Designing a minibinder for an ABC-2 transporter ATP-binding protein

A site that mixes leucines and tyrosines with glutamates poses a chemical problem: a binder has to cover the nonpolar surface while leaving charged groups and hydroxyls with water or a new partner. Here the site belonged to an ABC-2 type transport system ATP-binding protein from Bacillota, and the binder was a helical design of 65 residues.

Target sequence: MNALEIKNLTKVFDKVTPIKNLNLSVKTGNIFGFLGKNGAGKTTTLKMITGLIKPTSGDIFIKDKKVILGGGTTNCHIGFLPDVPEFYGYMTPREYLKLSGELYGMNSRHINERSQDLLNLVGLDGVNSNRRIGGFSKGMKQRLGIAQALIHNPELILLDEPTSALDPVGRREILDIISSLNHKHTVIFSTHILSDVERICDTIGVLNEGSLSLEGSIEDIKQIYSSQNLKVQILEKDHLKEILKAFSAFDTVKNIRLTDDTLMIYSNNIALCSRNICSFLNNKGLTLKHLEIYECNLEEVFMEVIKNE

Starting binder sequence: MTPEERARKEMVKEVLRRLVRWFQRKGESQEYIRDALDELIMMIVLIMSLEVAEEAVDEVMEEFS

This is the structural model for those sequences.
């Protein structure tokens, strides 16, 4: 069922603890978005999954096999794209894919067939077969890195910031490639870009200061946090702080904040909340300028989660 | 080291020998070739331990010294 299980994972480097009791499960065939700011521990976690870094405590399992320092038997199941992939600039893509396939013990016929399929998959099949990697754009290098990560047909693909520093078109194309891996591979896609997560991921985990602040399916998270929301504006702006306090006391108001003279209200019962708001304003002789029901987007959910530290 | 791990190390060393010969035919220096093989360690550690990967590179470079 799960391609990856992380249990009570902690990593300490001298006086810094980038990962603190992390628990995570990724279902087979899913695309999991590992979201967080740079420095939140995403790359450290990916390196521990590959066995490049030993955890201080806790365990990682891939296909029910425990990951050990140096990778052991789990690394044949893993493909890895680092944030900045390195290549031999005067090799062709096929020469580089052949090198990679040979390191995994693949025979030449299998490598040749696999390489052709992967170059098609990543959109490099139209590139002249004699062209050297040294002349590749950053986007072309990222595509080749994805192909290399897939050469041995791993069950789990780890992609560290794969859209970083690409133009909007290149970013979209990389996301489409990653999305196409769904069901045939399990993907962990690290990023600090919310829109990328929202576009292609099935589930997410938000890493904040070494631990998961949020985990679940994107659809469920949106439903839980954006059950129904109100924007309220009144003409009598000098009463907004009084109104904020009064509305926060309503049973139907779960959370309320004031931003740019607008009351942003999160409610478990939008119909009753709306009526209570209108009734209160009328009784106080205050003038409703704007009342809108809106759905919270994922960015608003993310900001709510990280402000709680 | 298990027999499986030893076999994997020898398979990787054979790939590294071909790579060294490829660079030598290009006229690259011993220093450049060493640096290139060291960069490959990041890929090799996906299939073996760092210690064994470093040993493999060291042993191949000594063969061509």
């Amino acid at each position: 069922m799960n391609a990856l299980e992380i249990k009570n994972l902690t990593k300490v480097f001298d006086k810094v603890t980038p990962i603190k009791n992390l628990n995570l499960s990724v279902k087979t065939g899913n695309i999991f978005g590992f979201l967080g700011k740079n420095g939140a521990g995403k790359t450290t976690t990916l390196k521990m999954i590959t066995g490049l870094i030993k955890p201080t405590s806790g365990d990682i399992f891939i296909k029910d096999k425990k990951v050990i320092l140096g990778g052991g038997t789990t690394n044949c199941h893993i493909g890895f794209l680092p944030d900045v992939p390195e290549f031999y600039g005067y090799m062709t893509p096929r020469e580089y894919l052949k090198l990679s396939g040979e390191l995994y013990g693949m025979n030449s016929r299998h490598i040749n067939e696999r390489s052709q399929d992967l170059l098609n998959l990543v959109g490099l099949d139209g590139v002249n077969s004699n062209r050297r990697i040294g002349g590749f754009s950053k986007g072309m290098k990222q595509r080749l890195g994805i192909a290399q990560a897939l050469i041995h047909n791993p069950e789990l693909i780890l992609l560290d910031e794969p859209t970083s520093a690409l133009d909007p078109v290149g970013r979209r194309e990389i996301l489409d490639i990653i999305s196409s891996l769904n069901h045939k591979h399990t993907v962990i896609f690290s990023t600090h870009i919310l829109s990328d997560v929202e576009r292609i991921c099935d589930t997410i985990g938000v890493l904040n200061e070494g631990s998961l602040s949020l985990e679940g399916s994107i659809e469920d998270i949106k439903q839980i946090y954006s059950s129904q929301n109100l924007k309220v504006q009144i003409l009598e702006k000098d009463h907004l702080k009084e109104i904020l306090k009064a509305f926060s006391a309503f049973d139907t108001v779960k959370n309320i904040r004031l931003t740019d003279d607008t009351l942003m209200i999160y409610s478990n019962n939008i119909a009753l909340c709306s009526r209570n708001i209108c009734s209160f304003l009328n009784n106080k002789g205050l003038t409703l300028k704007h009342l809108e029901i809106y759905e919270c987007n994922l960015e608003e959910v993310f900001m709510e989660v990280i402000k709680n530290e | 080291m298990t027999p499986e791990e030893r076999a994997r190390k020898e398979m990787v060393k054979e790939v590294l020998r071909r790579l060294v010969r490829w660079f030598q035919r290009k006229g690259e220096s011993q220093e450049y070739i060493r640096d290139a093989l060291d960069e490959l360690i990041m890929m090799i550690v996906l299939i073996m331990s760092l210690e064994v990967a470093e040993e493999a590179v060291d042993e191949v470079m000594e063969e061509f010294s």

All structures and effects on binding were computed, and none was tested by experiment.

At the start, the binder's first helix laid M11, V12 and V15 against target L103 and paired R18 with target E102, while its L19, W22 and F23 covered the area around target Y88 and Y90. The second helix set L40 against target Y88 and L99, M43 among target Y96, S100, L103 and Q148, and I47 against target Y104. A script chose the substitutions, and each variant was built on the running best and compared with it.

In the variant with W22R and E39Q, the predicted interaction with the target was about the same. Binder W22 had rested on target Y90 and M91, whereas the arginine found no steady partner. Binder Q39 settled against target Y88, which the glutamate had only grazed. The loss and gain may have offset each other, and the starting design remained the running best.

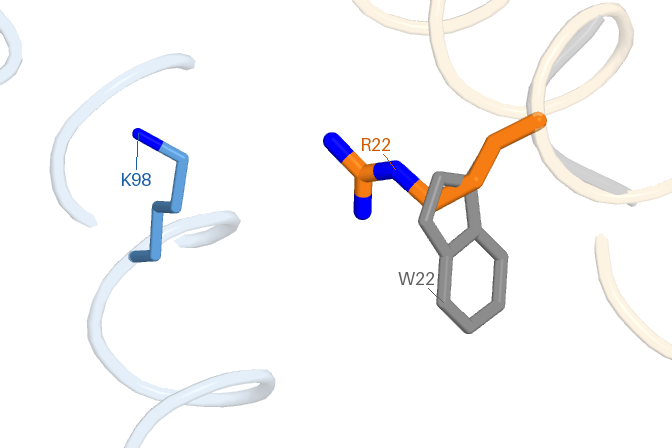
W22R near target K98, with the old binder laid onto the new pose, the old side chain gray, the new one orange and the target's residues blue. Only one of the repeated predictions is pictured each time, with dashes for its possible hydrogen bonds; only those that persist from model to model count as bonds in the text.

With L19A, F23Y, M43I and I47V, the binder was predicted to hold the target less firmly. The original residues had all packed against the target, from Y88 to Y104, and the variant could not be placed with confidence. Trimming several nonpolar side chains together may have left the interface underfilled, but no single substitution could be blamed. None was kept.

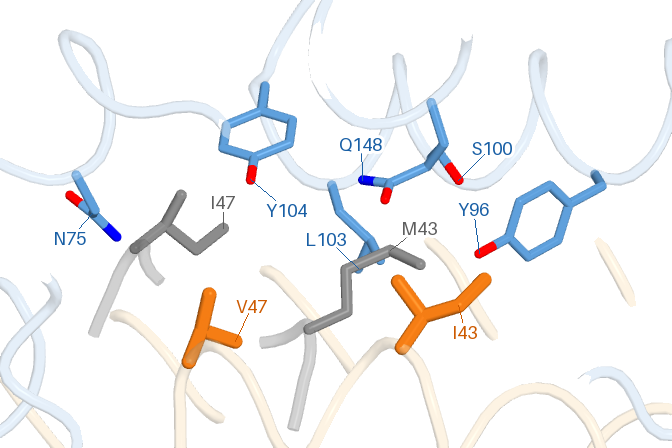
M43I and I47V among target Y96, S100, L103, Y104 and Q148.

Summed up briefly, the prediction for R18L with L40K was far worse. Binder R18 had formed a salt bridge with target E102, which leucine cannot do, and lysine brought a charge to where binder L40 had met target Y88 and L99. Either could have been costly, though there was no reliable pose to check this against. Both were dropped.

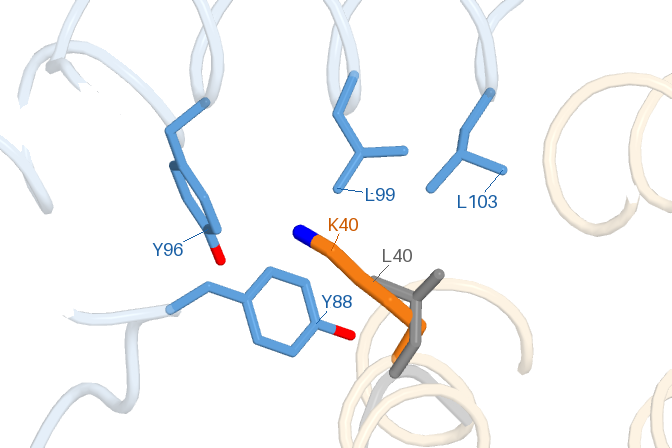
L40K beside target Y88, Y96, L99 and L103, with the variant laid onto the earlier design's pose.

F23R with M43I was worth a look because it sharply impaired predicted binding. Binder F23 had lain against target Y88 and Y90, and M43 had reached in beside target Y96 and L103. Trading an aromatic ring for a charge was a plausible cause, but the variant's placement was uncertain and the two effects could not be separated. The running best stood.

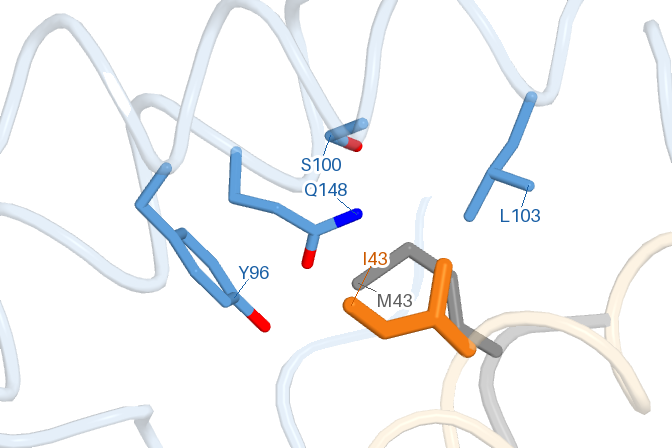
M43I among target Y96, S100, L103 and Q148.

R18V with L19I: a far worse binder in the prediction, and not retained. Valine could not replace the salt bridge to target E102, and both new side chains branch next to the backbone, which helices tend to disfavor. No dependable pose emerged. That another variant lacking binder R18 fared so badly suggested, without proving, that the charge pair mattered.

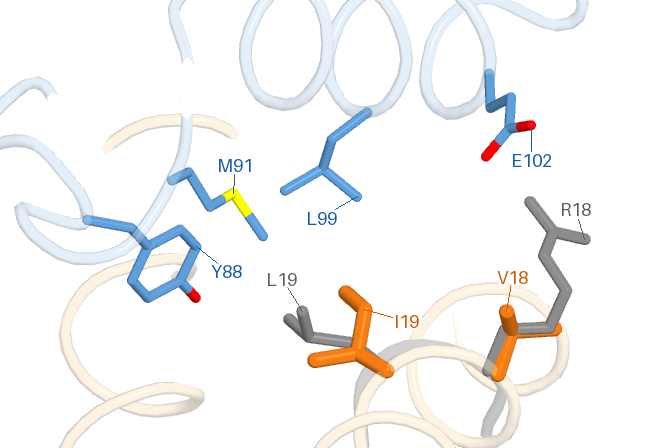
R18V and L19I with target Y88, M91, L99 and E102.

In the E39G and L46Q variant, the modelled interaction was roughly preserved. Binder position 39 only brushed target Y88 before and after. Binder L46 had packed against target T50 and F80, while the glutamine lay against target N75 and Y104 and hydrogen bonded to the latter. A polar side chain thus seemed tolerable there, but the running best did not change.

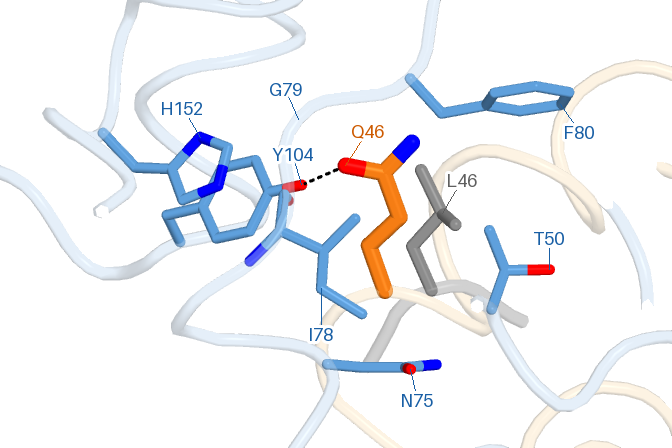
L46Q surrounded by target T50, N75, I78, F80 and Y104.

With V15N and M43W, the binder was expected to grip the target less firmly, and the pair was discarded. Asparagine put an amide where binder V15 had covered target E102 and L103, and tryptophan may have been too bulky for the space beside target Y96 and S100. Without a trustworthy pose, both explanations remained conjecture.

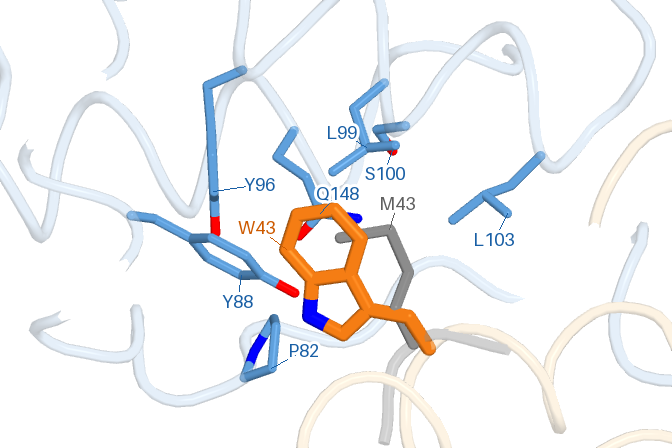
M43W among target Y88, Y96, L99, S100, L103 and Q148.

In a word, the prediction for W22R with I47V was better. This time binder R22 kept the tryptophan's contact with target Y90 and added a salt bridge to target E95, a role suited to arginine's long stem and charged tip. Binder V47 still met target Y104, although binder L19 and Y32 lost their tyrosine contacts. The new charge pair may have helped, but W22R had not formed it in the earlier, neutral combination. Both substitutions entered the running best.

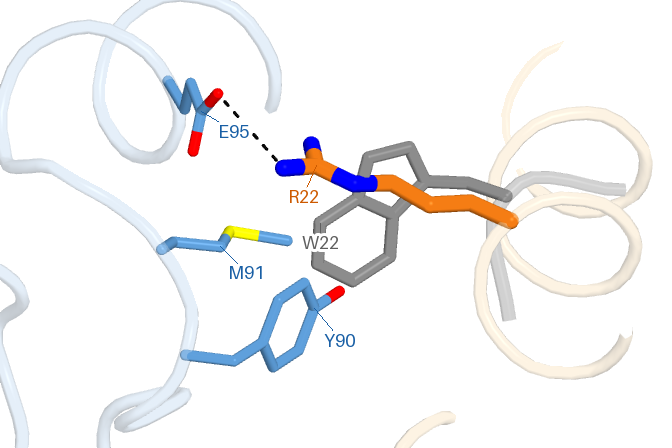
W22R beside target Y90, M91 and E95.

M11L with L46Q: a better predicted binder, and the new running best. Binder L11 touched target L103 and G105 as methionine had. Binder Q46 exchanged the leucine's packing against target T50 and F80 for hydrogen bonds to target Y104 and Q148, plus a backbone hydrogen bond with target N75. An amide, able both to donate and to accept, plausibly suited this polar corner, though L46Q had brought no net gain alongside E39G.

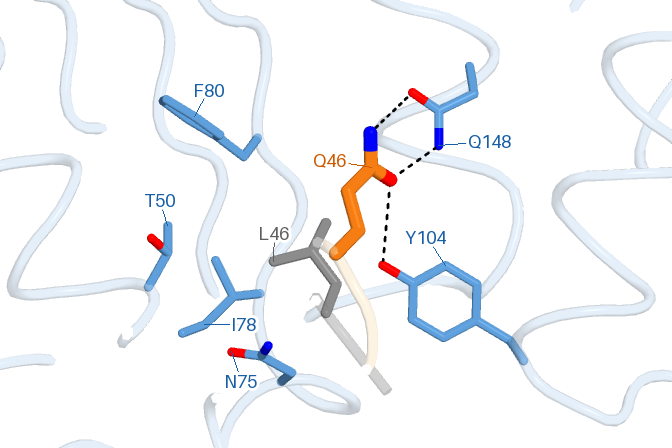
L46Q with target T50, N75, F80, Y104 and Q148.

In the K26L and E39Q variant, the computed interaction was weakened. Binder position 26 had no lasting contact as either residue. Binder E39 had by now come to lie against target Y88, with a backbone hydrogen bond, whereas Q39 hardly reached the tyrosine and the bond passed to binder L40. Binder M42 also left target E86. Looser packing along this stretch may explain the result, and neither substitution was adopted.

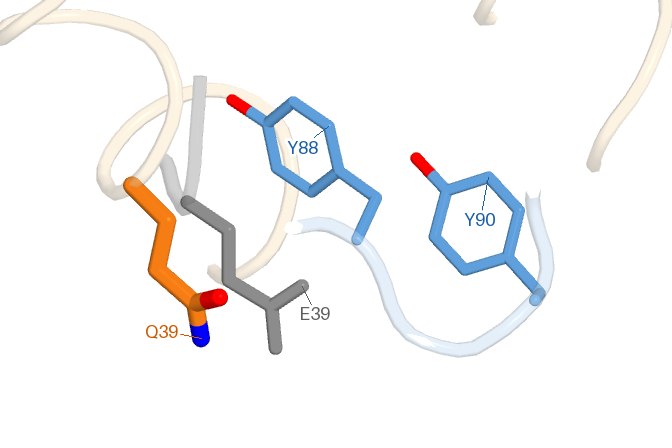
E39Q beside target Y88 and Y90.

With L11M, L19A, E39N and M43I, the modelled binder held the target far less firmly. Binder N39 gained hydrogen bonds to the backbone of target E86, F87 and Y88, and binder A19 and I43 stayed in contact. However, the pose shifted, binder M11 only skimmed the surface, and the salt bridges from binder R18 and R22 to target E102 and E95 disappeared. The new bonds apparently could not repay those losses, and the variant was set aside.

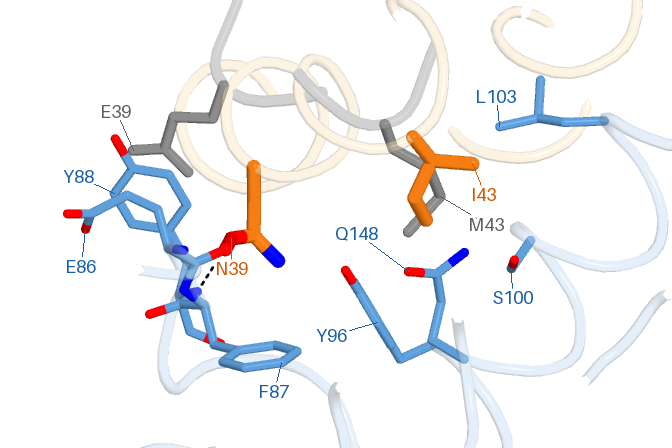
E39N and M43I with target E86, F87, Y88, Y96, L103 and Q148.

The one-word verdict on E39Q with M43I, as predicted binding went, was better. Binder I43 gave up methionine's contacts with target Y88 and L99, kept Y96, S100 and L103, and added Q148. Binder Q39 lost the backbone hydrogen bond but stayed against target Y88, which binder Y32 and A36 now also engaged, while binder R22 lost its salt bridge. Both substitutions had appeared in poorer variants, so their value probably depended on the surrounding sequence. Both were carried forward.

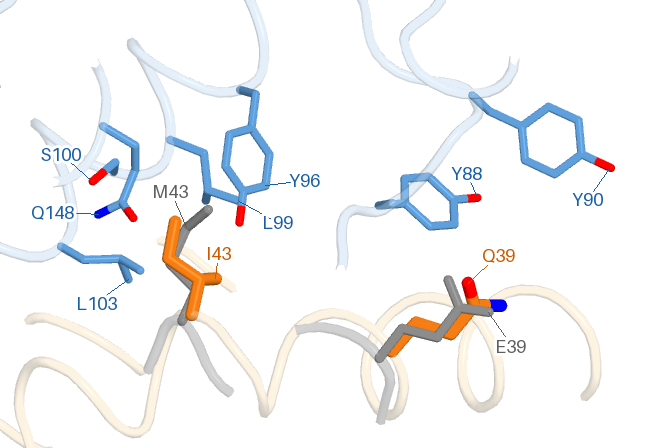
E39Q and M43I with target Y88, Y96, L99, S100, L103 and Q148.

M42P with A56S deserved a look because it improved predicted binding. Binder P42 kept contact with target E86 but not F87, binder S56 in the third helix had no steady target partner, and the bridge from binder R22 to target E95 returned. Proline often bends a helix and might have adjusted the fit, but the local contacts did not explain the gain. This variant became the running best.

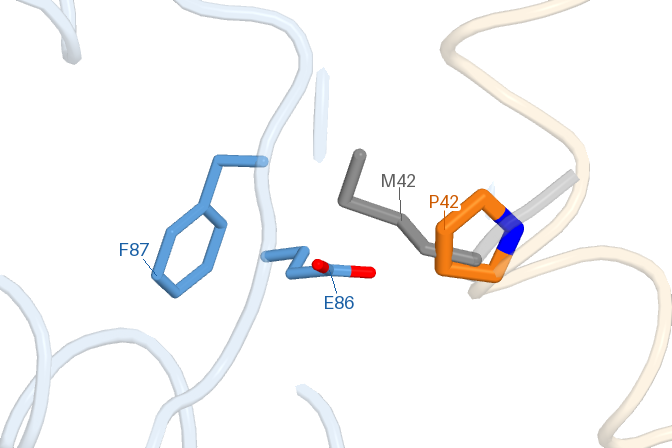
M42P beside target E86 and F87.

L11M with K26L: essentially no change in predicted binding. The pose shifted, binder position 11 moved from target L103 to G105, and binder L26 reached target Y90, which lysine had not. Binder L19 traded target M91 for Y88 and L99, while binder V12 and Q39 lost their packing. These exchanges seemed to cancel, and the running best stayed.

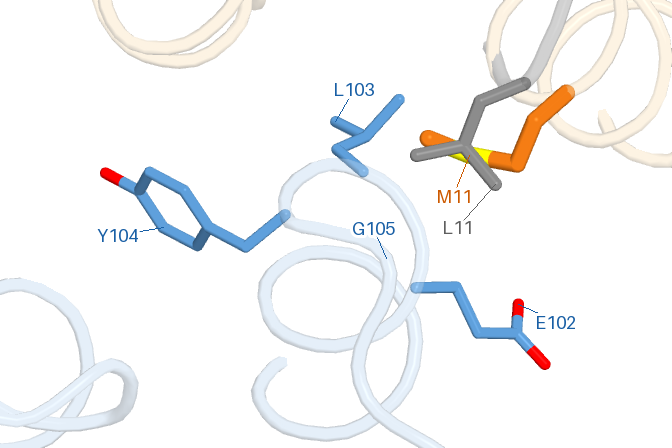
L11M near target E102, L103, Y104 and G105.

In the L11M and Q30N variant, the predicted interaction was greatly weakened. Binder M11 retained target L103 and added G105, and binder position 30 made no steady contact before or after. The contacts offered no explanation for so large a drop, and the variant was not kept.

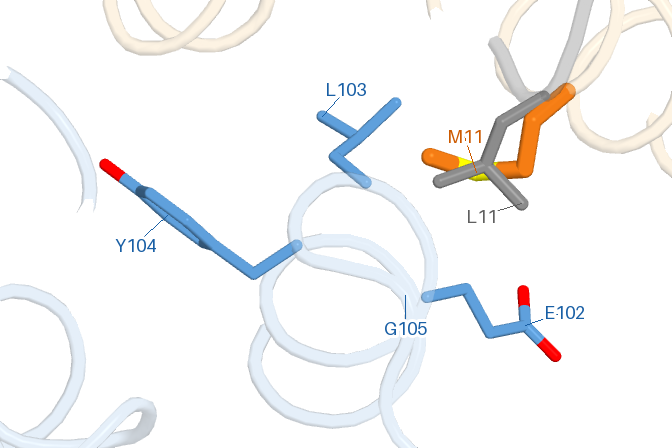
L11M alongside the target stretch from E102 to G105.

With L11M, K26L, D35L and I44M, the binder was predicted to hold the target more firmly. The pose shifted, placing binder M11 on target G105 and binder L26 on target Y90. Binder A36 gained a backbone hydrogen bond with target Y88, and binder Q39 moved from target Y88 to E86. Since L11M with K26L had been neutral on the same background, adding D35L and I44M made the difference. Their effect was presumably indirect, because binder L35 had no steady target contact and position 44 still only grazed target L103. All four were kept.

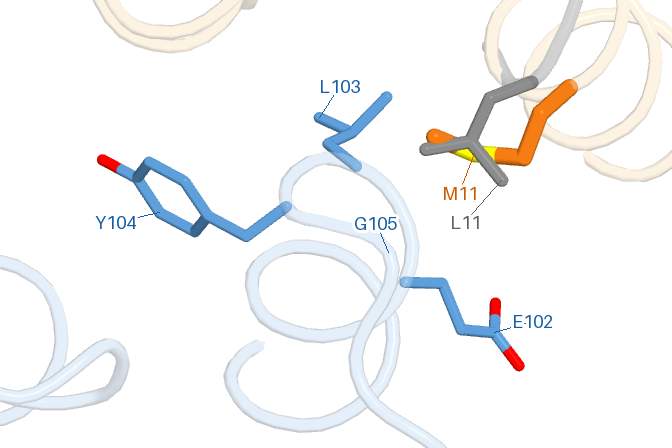
L11M with target E102, L103, Y104 and G105.

That variant was the best overall, with a confidently modelled interface and far better predicted binding than the start. It carried W22R, K26L, D35L, E39Q, M42P, M43I, I44M, L46Q, I47V and A56S, with position 11 back at methionine.

Final binder sequence: MTPEERARKEMVKEVLRRLVRRFQRLGESQEYIRLALDQLIPIMVQVMSLEVAEESVDEVMEEFS

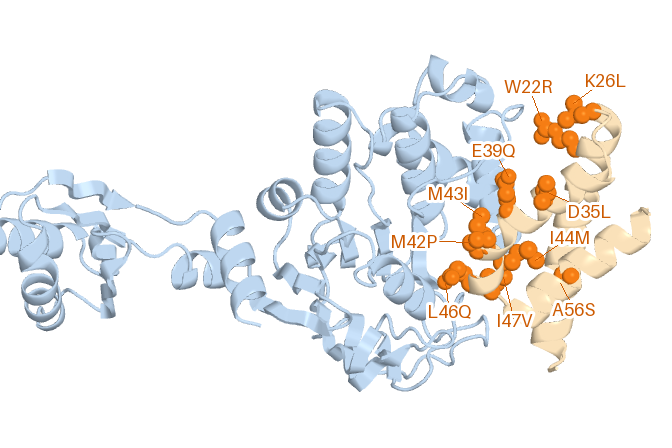
The final complex, with the target pale blue, the binder pale orange and the side chains that differ from the start as orange spheres.

The predictions favored a nonpolar core over target Y88, L99, L103 and Y104, supplied by binder V15, L19, F23, A36, L40, I43 and V47. That meant an aromatic ring at position 23 and small or medium aliphatic side chains elsewhere. Around the core they favored arginines at binder positions 18 and 22, facing target E102 and E95, and a glutamine at 46, which ended up hydrogen bonded to the backbone of target T50. At the margins, binder L26 covered target Y90, and binder P42 and V45 covered target L52.

They disfavored combinations that removed binder R18, put a charge at position 23 or 40, shrank L19 to alanine, or paired a polar residue at 15 with tryptophan at 43. Because substitutions always came in groups, these preferences were inferences, and several substitutions in the final design had fared differently with other partners.